Engineer: The target is the toxin component of a toxin-antitoxin system from Actinomycetota, possibly one domain of it: MASERVFVLDQVPQRHPNVTKDDAATAWNHCLACTPAFDKDPDRYIAIGIDGKGRYVELVVIRKPGGLWLVIHAQTPPEQDIKRRLGFGRGN

The starting binder is a nanobody: QVQLQESGGGLVQAGGSLRLSCAASGNNLVDLEMGWYRQAPGKEREFVAAIGTSGDTEYADSVKGRFTISRDNAKNTVYLQMNSLKPEDTAVYYCASFNPDYWGQGTQVTVSS

The predicted pose of the binder on its target:
Amino acid sequence: MASERVFVLDQVPQRHPNVTKDDAATAWNHCLACTPAFDKDPDRYIAIGIDGKGRYVELVVIRKPGGLWLVIHAQTPPEQDIKRRLGFGRGN
Amino acid sequence: QVQLQESGGGLVQAGGSLRLSCAASGNNLVDLEMGWYRQAPGKEREFVAAIGTSGDTEYADSVKGRFTISRDNAKNTVYLQMNSLKPEDTAVYYCASFNPDYWGQGTQVTVSS
Repeated sequence: MASERVFVLDQVPQRHPNVTKDDAATAWNHCLACTPAFDKDPDRYIAIGIDGKGRYVELVVIRKPGGLWLVIHAQTPPEQDIKRRLGFGRGN
Repeated sequence: QVQLQESGGGLVQAGGSLRLSCAASGNNLVDLEMGWYRQAPGKEREFVAAIGTSGDTEYADSVKGRFTISRDNAKNTVYLQMNSLKPEDTAVYYCASFNPDYWGQGTQVTVSS
């Protein structure tokens, strides 16, 4: 995805201080697995990416108008149910 | 129940400057991530700038270095300073909050060559 912007909400480092805004943005920009969170919000995605520290980071992002991705949640390591939903780690 | 009202739009010559304001009523903006979008006729709405509650900012590439978003929590207002305006900046500019989503009604900016 070329030239799109990422904005990370302050709640990310507030809730998970070991993941900075730069870590979360880097992980989204290096997304390894991503799927829509289909339920009631087609603009919401769950993902796993790699940050600049080499950690797998679980992400929740929202697609906003005008080429913006909004990161509303990030944590490391990813939860097992999120890994399962993304098919992440199978065959390891 | 946040109501957002933009002001400061108008007609300006290329190379000129305008400052847009976004005033909130009903609630304080201090706890909201805020931003500006724009939409030219026949185009999709485009992200312009965002500002976090701690003051961190993000800009679209097309406006970086020319536009500055800021907030004045004492006045419950967010600003967009637009410098070095170009005809391609002509659009309706919308103030918005991100989480939750509230939108203003928009203010027209027209940049003549």

Where do they meet?

Analyst: On target strands bearing Arg5, Phe7, Lys64, Leu68 and Leu70, with Leu9 in a loop and Asp10 and Lys21 in helices. The nanobody uses its CDR loops and some framework, numbered sequentially rather than by an antibody scheme. Every structure and outcome here is computed, and none is measured.

Engineer: The first round changes the binder's threonine 53 to glutamine, in CDR2. What does that do?

Analyst: Thr53 has backbone and side-chain hydrogen bonds to target Asp10. The calculation favors the mutation, which becomes the baseline. Gln53 keeps only the backbone bond, and binder Asn99 loses its packing on target Leu9, so the contacts don't explain the gain.

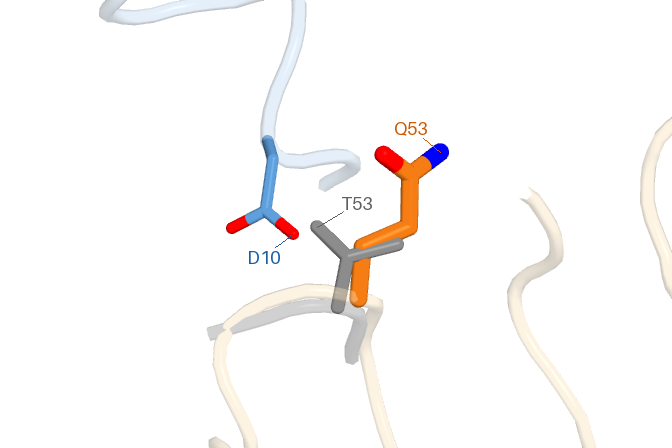
Threonine 53 to glutamine beside target Asp10, with the old side chain gray, the new one orange and target residues blue, as in all close-ups. In every panel, a dashed line is a polar contact in that particular model; the discussion ignores those that don't recur across predictions.

Engineer: And serine 54 to lysine?

Analyst: Ser54 also bonds to target Asp10 through backbone and side chain. The calculation is indifferent, so the baseline stays. Lys54 only grazes Asp10, but binder Glu33 and Gln53 gain contacts with it, perhaps compensating.

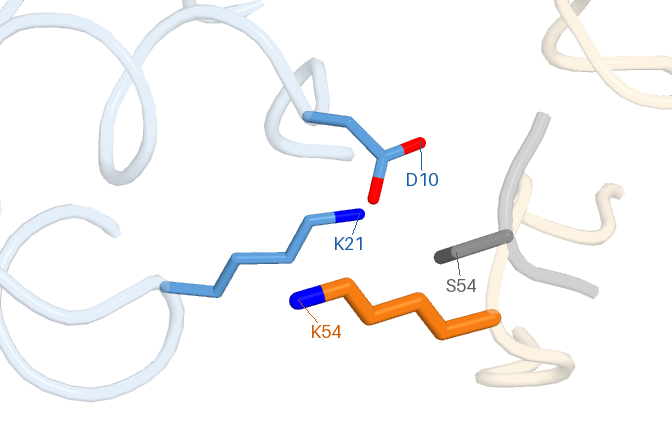
Serine 54 to lysine, with target Asp10 and Lys21.

Engineer: What about isoleucine 51 to phenylalanine?

Analyst: Ile51, in CDR2, just brushes target Phe7. This is strongly disfavored, and no reliable pose emerges. The position usually faces into a nanobody's core, where a ring might distort the loop.

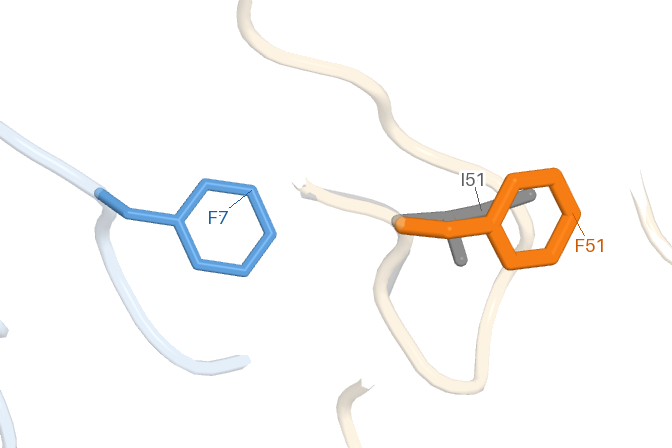
Isoleucine 51 to phenylalanine, with target Phe7.

Engineer: How does glycine 52 to serine fare?

Analyst: Gly52 makes slight contact with target Phe7 and Asp10. Serine is favored and joins the baseline. It adds a hydrogen bond to Asp10, which plausibly outweighs a lost backbone bond between binder Phe47 and target Gly66. A small hydroxyl is a natural partner for a carboxylate.

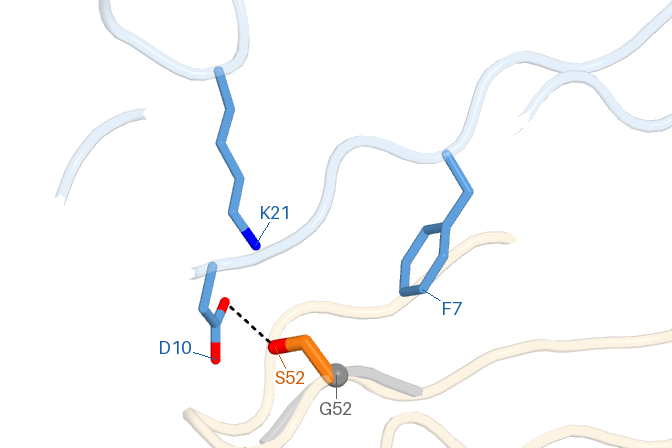
Glycine 52 to serine, with target Phe7, Asp10 and Lys21.

Engineer: This round combines asparagine 28 to serine, valine 30 to alanine and serine 54 to lysine. What happens?

Analyst: The first two, in CDR1, have no lasting target contact, while Ser54 bonds to target Asp10. The calculation favors the set, and all three carry forward. Ser28 and Ala30 still make no steady contact, and Lys54 packs on Asp10 while keeping the backbone bond. Lysine alone was neutral earlier, so no single mutation can take the credit.

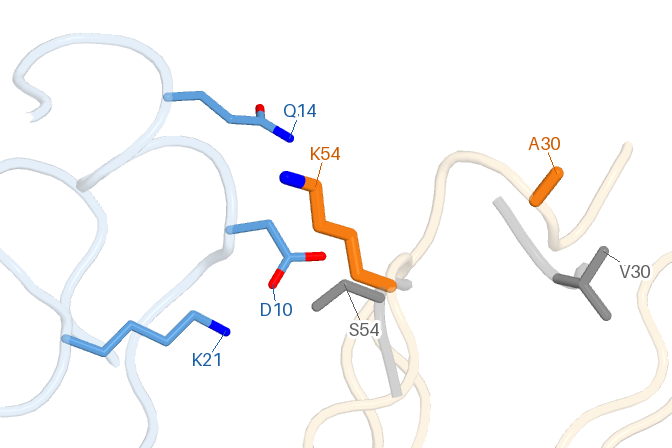
Serine 54 to lysine and valine 30 to alanine, with target Asp10, Gln14 and Lys21.

Engineer: What comes of serine 52 to aspartate?

Analyst: Ser52 hydrogen-bonds to target Asp10. Aspartate is heavily disfavored, and the complex cannot be placed with confidence. Repulsion is the likely cause, since another negative charge would face Asp10, which already has binder Glu33 and Asp56 nearby.

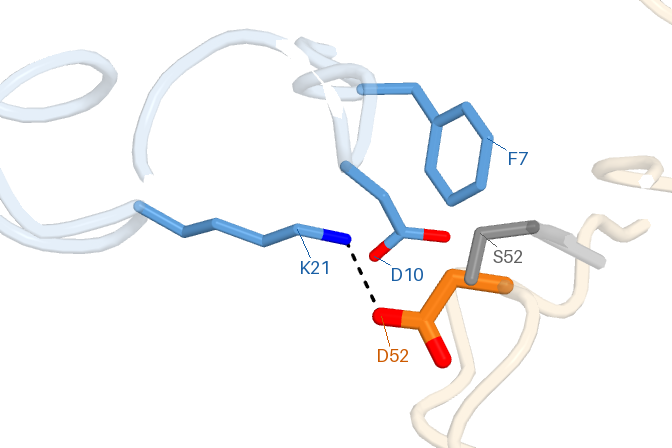
Serine 52 to aspartate, with target Phe7, Asp10 and Lys21.

Engineer: And asparagine 99 to glycine, in CDR3?

Analyst: Asn99 lightly touches target Leu9, Ile62, Lys64, Leu70 and Ile72. The calculation disfavors glycine by a wide margin. Gly99 retains only a faint contact with Lys64, though binder Phe47 and Ser52 gain packing elsewhere. Removing the side chain probably uncovers a hydrophobic patch and loosens the loop.

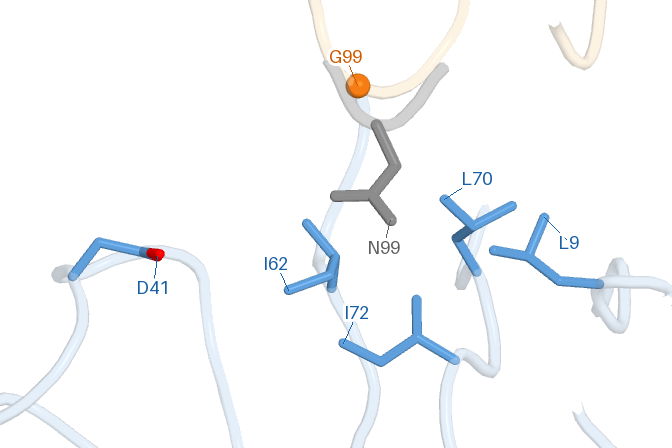
Asparagine 99 to glycine, with target Leu9, Asp41, Ile62, Leu70 and Ile72.

Engineer: What about lysine 54 to leucine, tyrosine 59 to glycine and asparagine 99 to phenylalanine together?

Analyst: Lys54 sits on target Asp10, the Tyr59 backbone bonds to target Arg5, and Asn99 skims that patch. The result is about even, leaving the baseline in place. Leu54 and Gly59 preserve the old contacts, and Phe99 packs on target Leu9, Ile62 and Ile72. Binder Phe98 gains a backbone bond to target Lys64, but Glu58 stops packing on Arg5, so gains and losses may cancel.

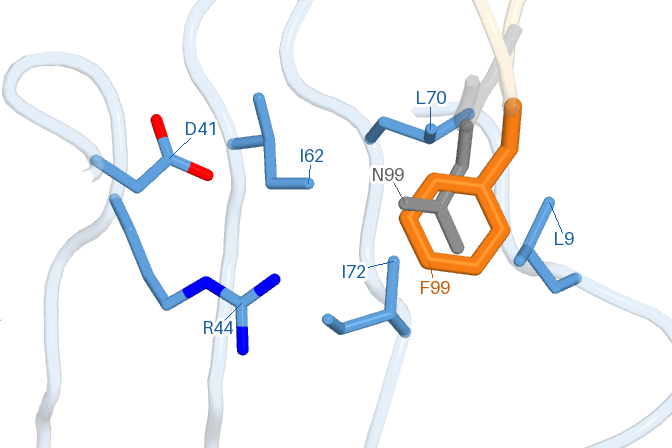
Asparagine 99 to phenylalanine, with target Leu9, Asp41, Arg44, Ile62, Leu70 and Ile72.

Engineer: Next come glutamate 58 to glutamine and aspartate 101 to leucine. How do they do?

Analyst: Glu58, in CDR2, packs on target Arg5 and Phe7 and forms a salt bridge with Arg5. Asp101, in CDR3, pairs with target Lys64. The combination is sharply disfavored and yields no dependable pose. Removing both charges probably explains it, though their shares can't be separated.

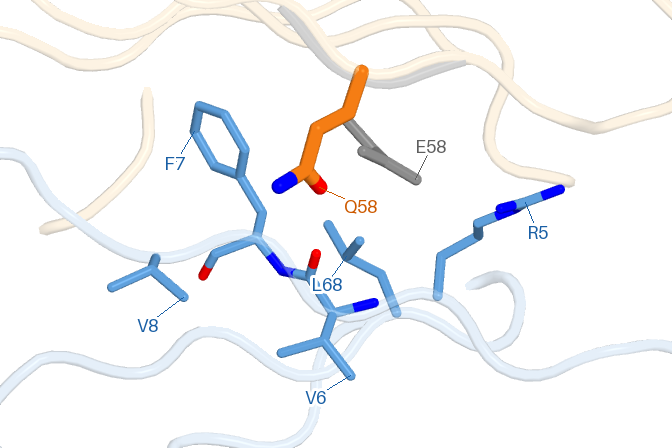
Glutamate 58 to glutamine, overlaid on the baseline pose, with target Arg5, Val6, Phe7, Val8 and Leu68.

Engineer: And isoleucine 51 to alanine with serine 52 to leucine?

Analyst: Ile51 grazes target Phe7, and Ser52 bonds to target Asp10. The calculation strongly disfavors the pair and leaves the pose uncertain. Leucine lacks the hydroxyl and may crowd Asp10, while alanine may undermine the loop's support. Either could be responsible.

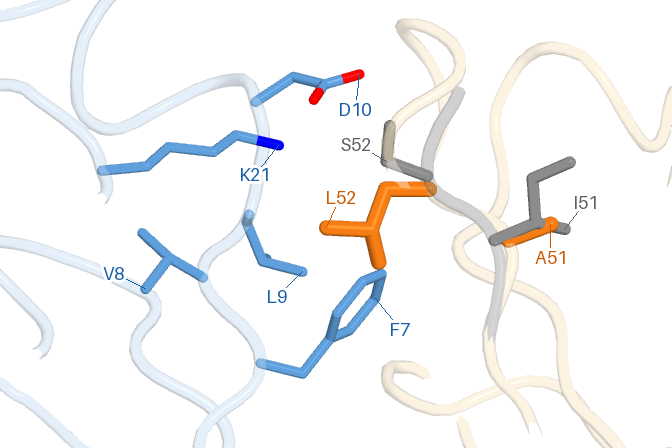
Serine 52 to leucine and isoleucine 51 to alanine, overlaid on the baseline pose, with target Phe7, Val8, Leu9, Asp10 and Lys21.

Engineer: What happens with glutamate 33 to proline, phenylalanine 98 to valine and aspartate 101 to methionine?

Analyst: Glu33, in CDR1, rests on target Phe7 and Leu9, Phe98 covers target Lys64, Leu68 and Leu70, and Asp101 pairs with Lys64. This round is heavily disfavored, with no trustworthy pose. Proline may strain the backbone, valine has less reach and methionine cannot form a salt bridge, but none is isolated.

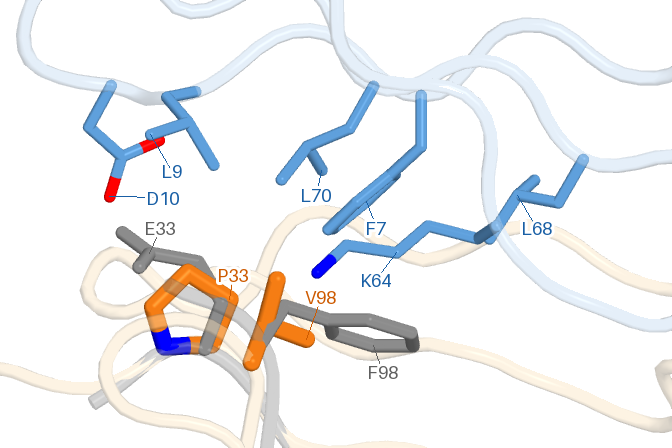
Phenylalanine 98 to valine and glutamate 33 to proline, overlaid on the baseline pose, with target Phe7, Leu9, Asp10, Lys64, Leu68 and Leu70.

Engineer: How about serine 52 to glycine, glutamine 53 to threonine and lysine 54 to serine?

Analyst: All three currently hydrogen-bond to target Asp10, and the mutations restore the starting CDR2. The calculation disfavors that by a lot. Thr53 regains its side-chain bond, but Gly52 and Ser54 hardly touch Asp10, and binder Phe98 stops packing on target Lys64. A hold on Asp10 spread along the loop seems preferable.

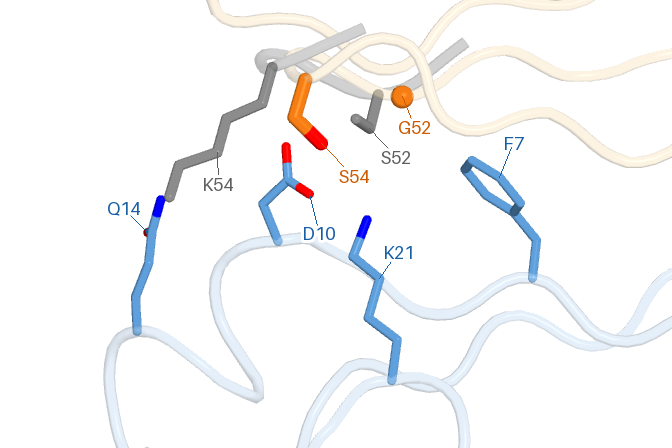
Lysine 54 to serine and serine 52 to glycine, with target Phe7, Asp10, Gln14 and Lys21.

Engineer: And phenylalanine 98 to methionine with asparagine 99 to leucine?

Analyst: Phe98 lies on target Lys64, Leu68 and Leu70, and Asn99 skims the patch around target Ile62. The pair is favored and enters the baseline. Met98 packs on target Phe7, Leu68 and Leu70, with a backbone bond to Lys64. Leu99 lightly touches target Leu9, Ile62, Leu70 and Ile72, and binder Ser52 gains packing on Phe7. Nonpolar side chains plausibly suit this greasy surface better than an amide.

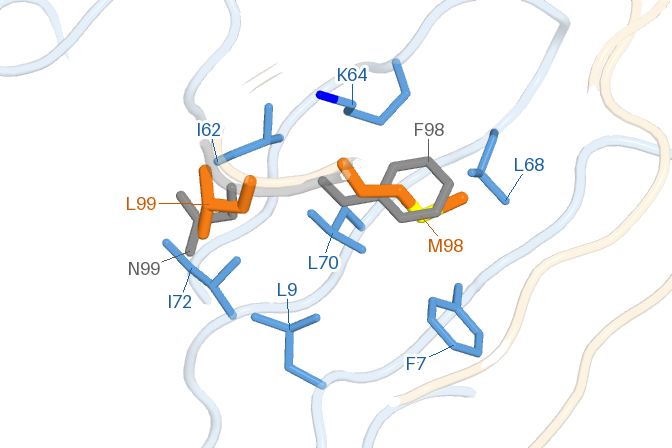
Phenylalanine 98 to methionine and asparagine 99 to leucine, with target Phe7, Leu9, Ile62, Lys64, Leu68, Leu70 and Ile72.

Engineer: What does methionine 98 to phenylalanine do by itself?

Analyst: Met98 spans target Phe7, Leu68 and Leu70 and bonds to Lys64. The calculation has no real preference, so methionine stays. Phe98 keeps those contacts and adds packing on Lys64, while binder Leu99 settles onto target Ile62 and Leu70. Since either residue serves at 98, leucine probably supplies the previous round's gain.

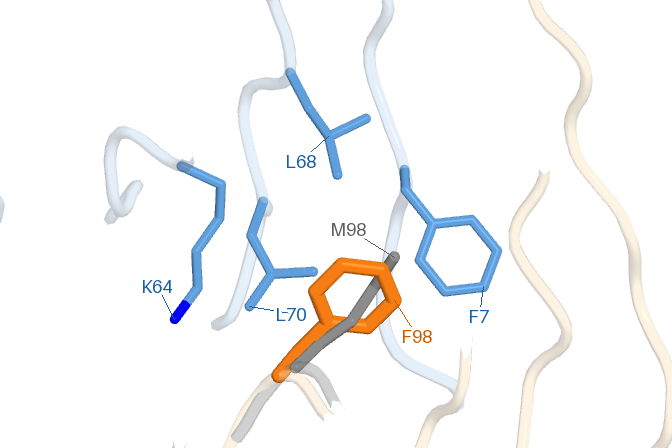
Methionine 98 to phenylalanine, with target Phe7, Lys64, Leu68 and Leu70.

Engineer: And glutamate 33 to aspartate?

Analyst: Glu33 packs on target Phe7 and Leu9, near the like charge of Asp10. The outcome is essentially unchanged, and glutamate remains. The shorter Asp33 loses Phe7 but keeps Leu9 and the charge mismatch. Binder Met98 also loses Phe7, perhaps offset by Leu99 packing on target Ile62.

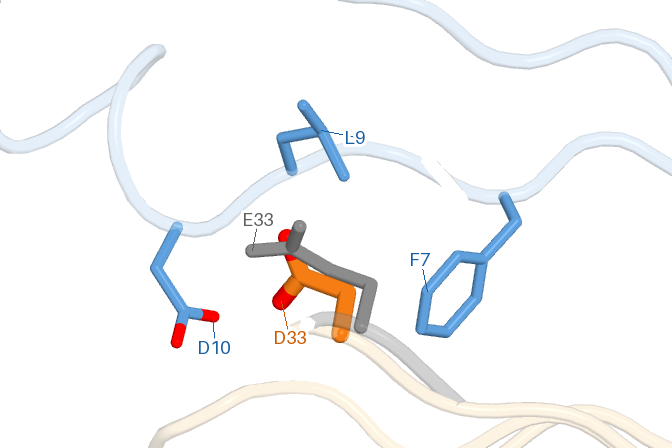
Glutamate 33 to aspartate, with target Phe7, Leu9 and Asp10.

Engineer: What about lysine 54 to glutamine with glutamate 58 to tyrosine?

Analyst: Lys54 contacts target Asp10, while Glu58 packs on target Phe7 and pairs with Arg5. The calculation disfavors this round. Gln54 keeps its predecessor's contacts, and Tyr58 packs on target Arg5, Phe7 and Leu68 without a salt bridge. Binder Tyr59 and Asp61 also lose their bonds to Arg5, and Phe47 its bond to target Gly66. The weakened Arg5 network is the likelier cause, though neither mutation is isolated.

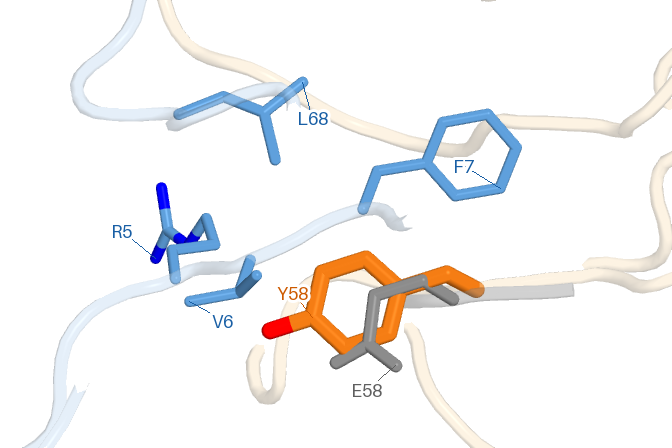
Glutamate 58 to tyrosine, with target Arg5, Val6, Phe7 and Leu68.

Engineer: And serine 52 to alanine?

Analyst: Ser52 packs on target Phe7 and bonds to Asp10. Alanine is disfavored. It only brushes target Phe7, Asp10 and Lys21, suggesting that the hydroxyl matters as well as small size.

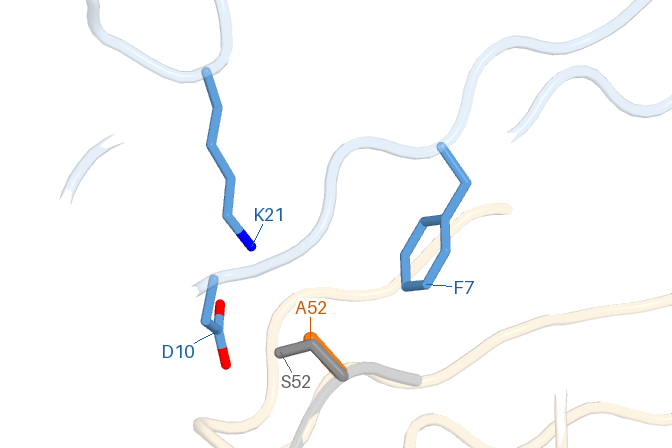
Serine 52 to alanine, with target Phe7, Asp10 and Lys21.

Engineer: Which design comes out best overall?

Analyst: The baseline carrying Ser28, Ala30, Ser52, Gln53, Lys54, Met98 and Leu99. The calculation strongly favors it over the start, and its predicted interface is confident.

Its sequence is: QVQLQESGGGLVQAGGSLRLSCAASGNSLADLEMGWYRQAPGKEREFVAAISQKGDTEYADSVKGRFTISRDNAKNTVYLQMNSLKPEDTAVYYCASMLPDYWGQGTQVTVSS

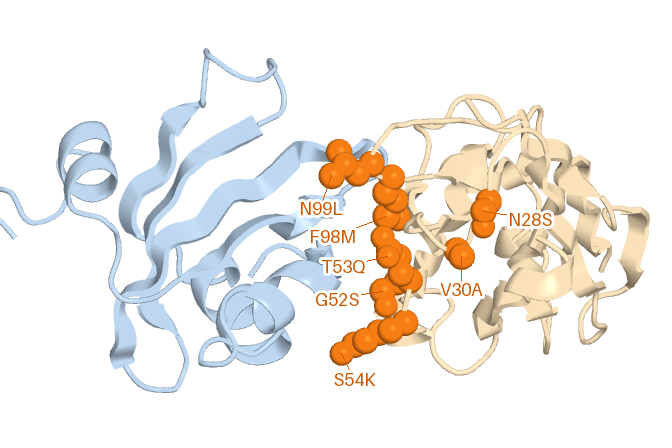
The whole final complex, with the target pale blue, the binder pale orange and side chains that differ from the start as orange spheres.

Engineer: So what does this target want from a binder?

Analyst: The predictions favor a small hydrogen-bond donor, serine, at binder position 52, facing target Asp10. Positions 53 and 54 add backbone bonds to Asp10, with glutamine preferred over threonine at 53 and more latitude at 54. The target's hydrophobic face suits methionine or phenylalanine at 98 and leucine at 99, with binder Glu33, Phe47 and Ala50 also packing there. Around it, they favor keeping the acids: binder Glu58 and Asp61 for target Arg5, Asp56 for target Lys21, and Asp101 for target Lys64, though none is changed alone. They argue against an acid or a missing hydroxyl at 52, a ring at 51, glycine at 99, and combinations that strip away the salt bridges.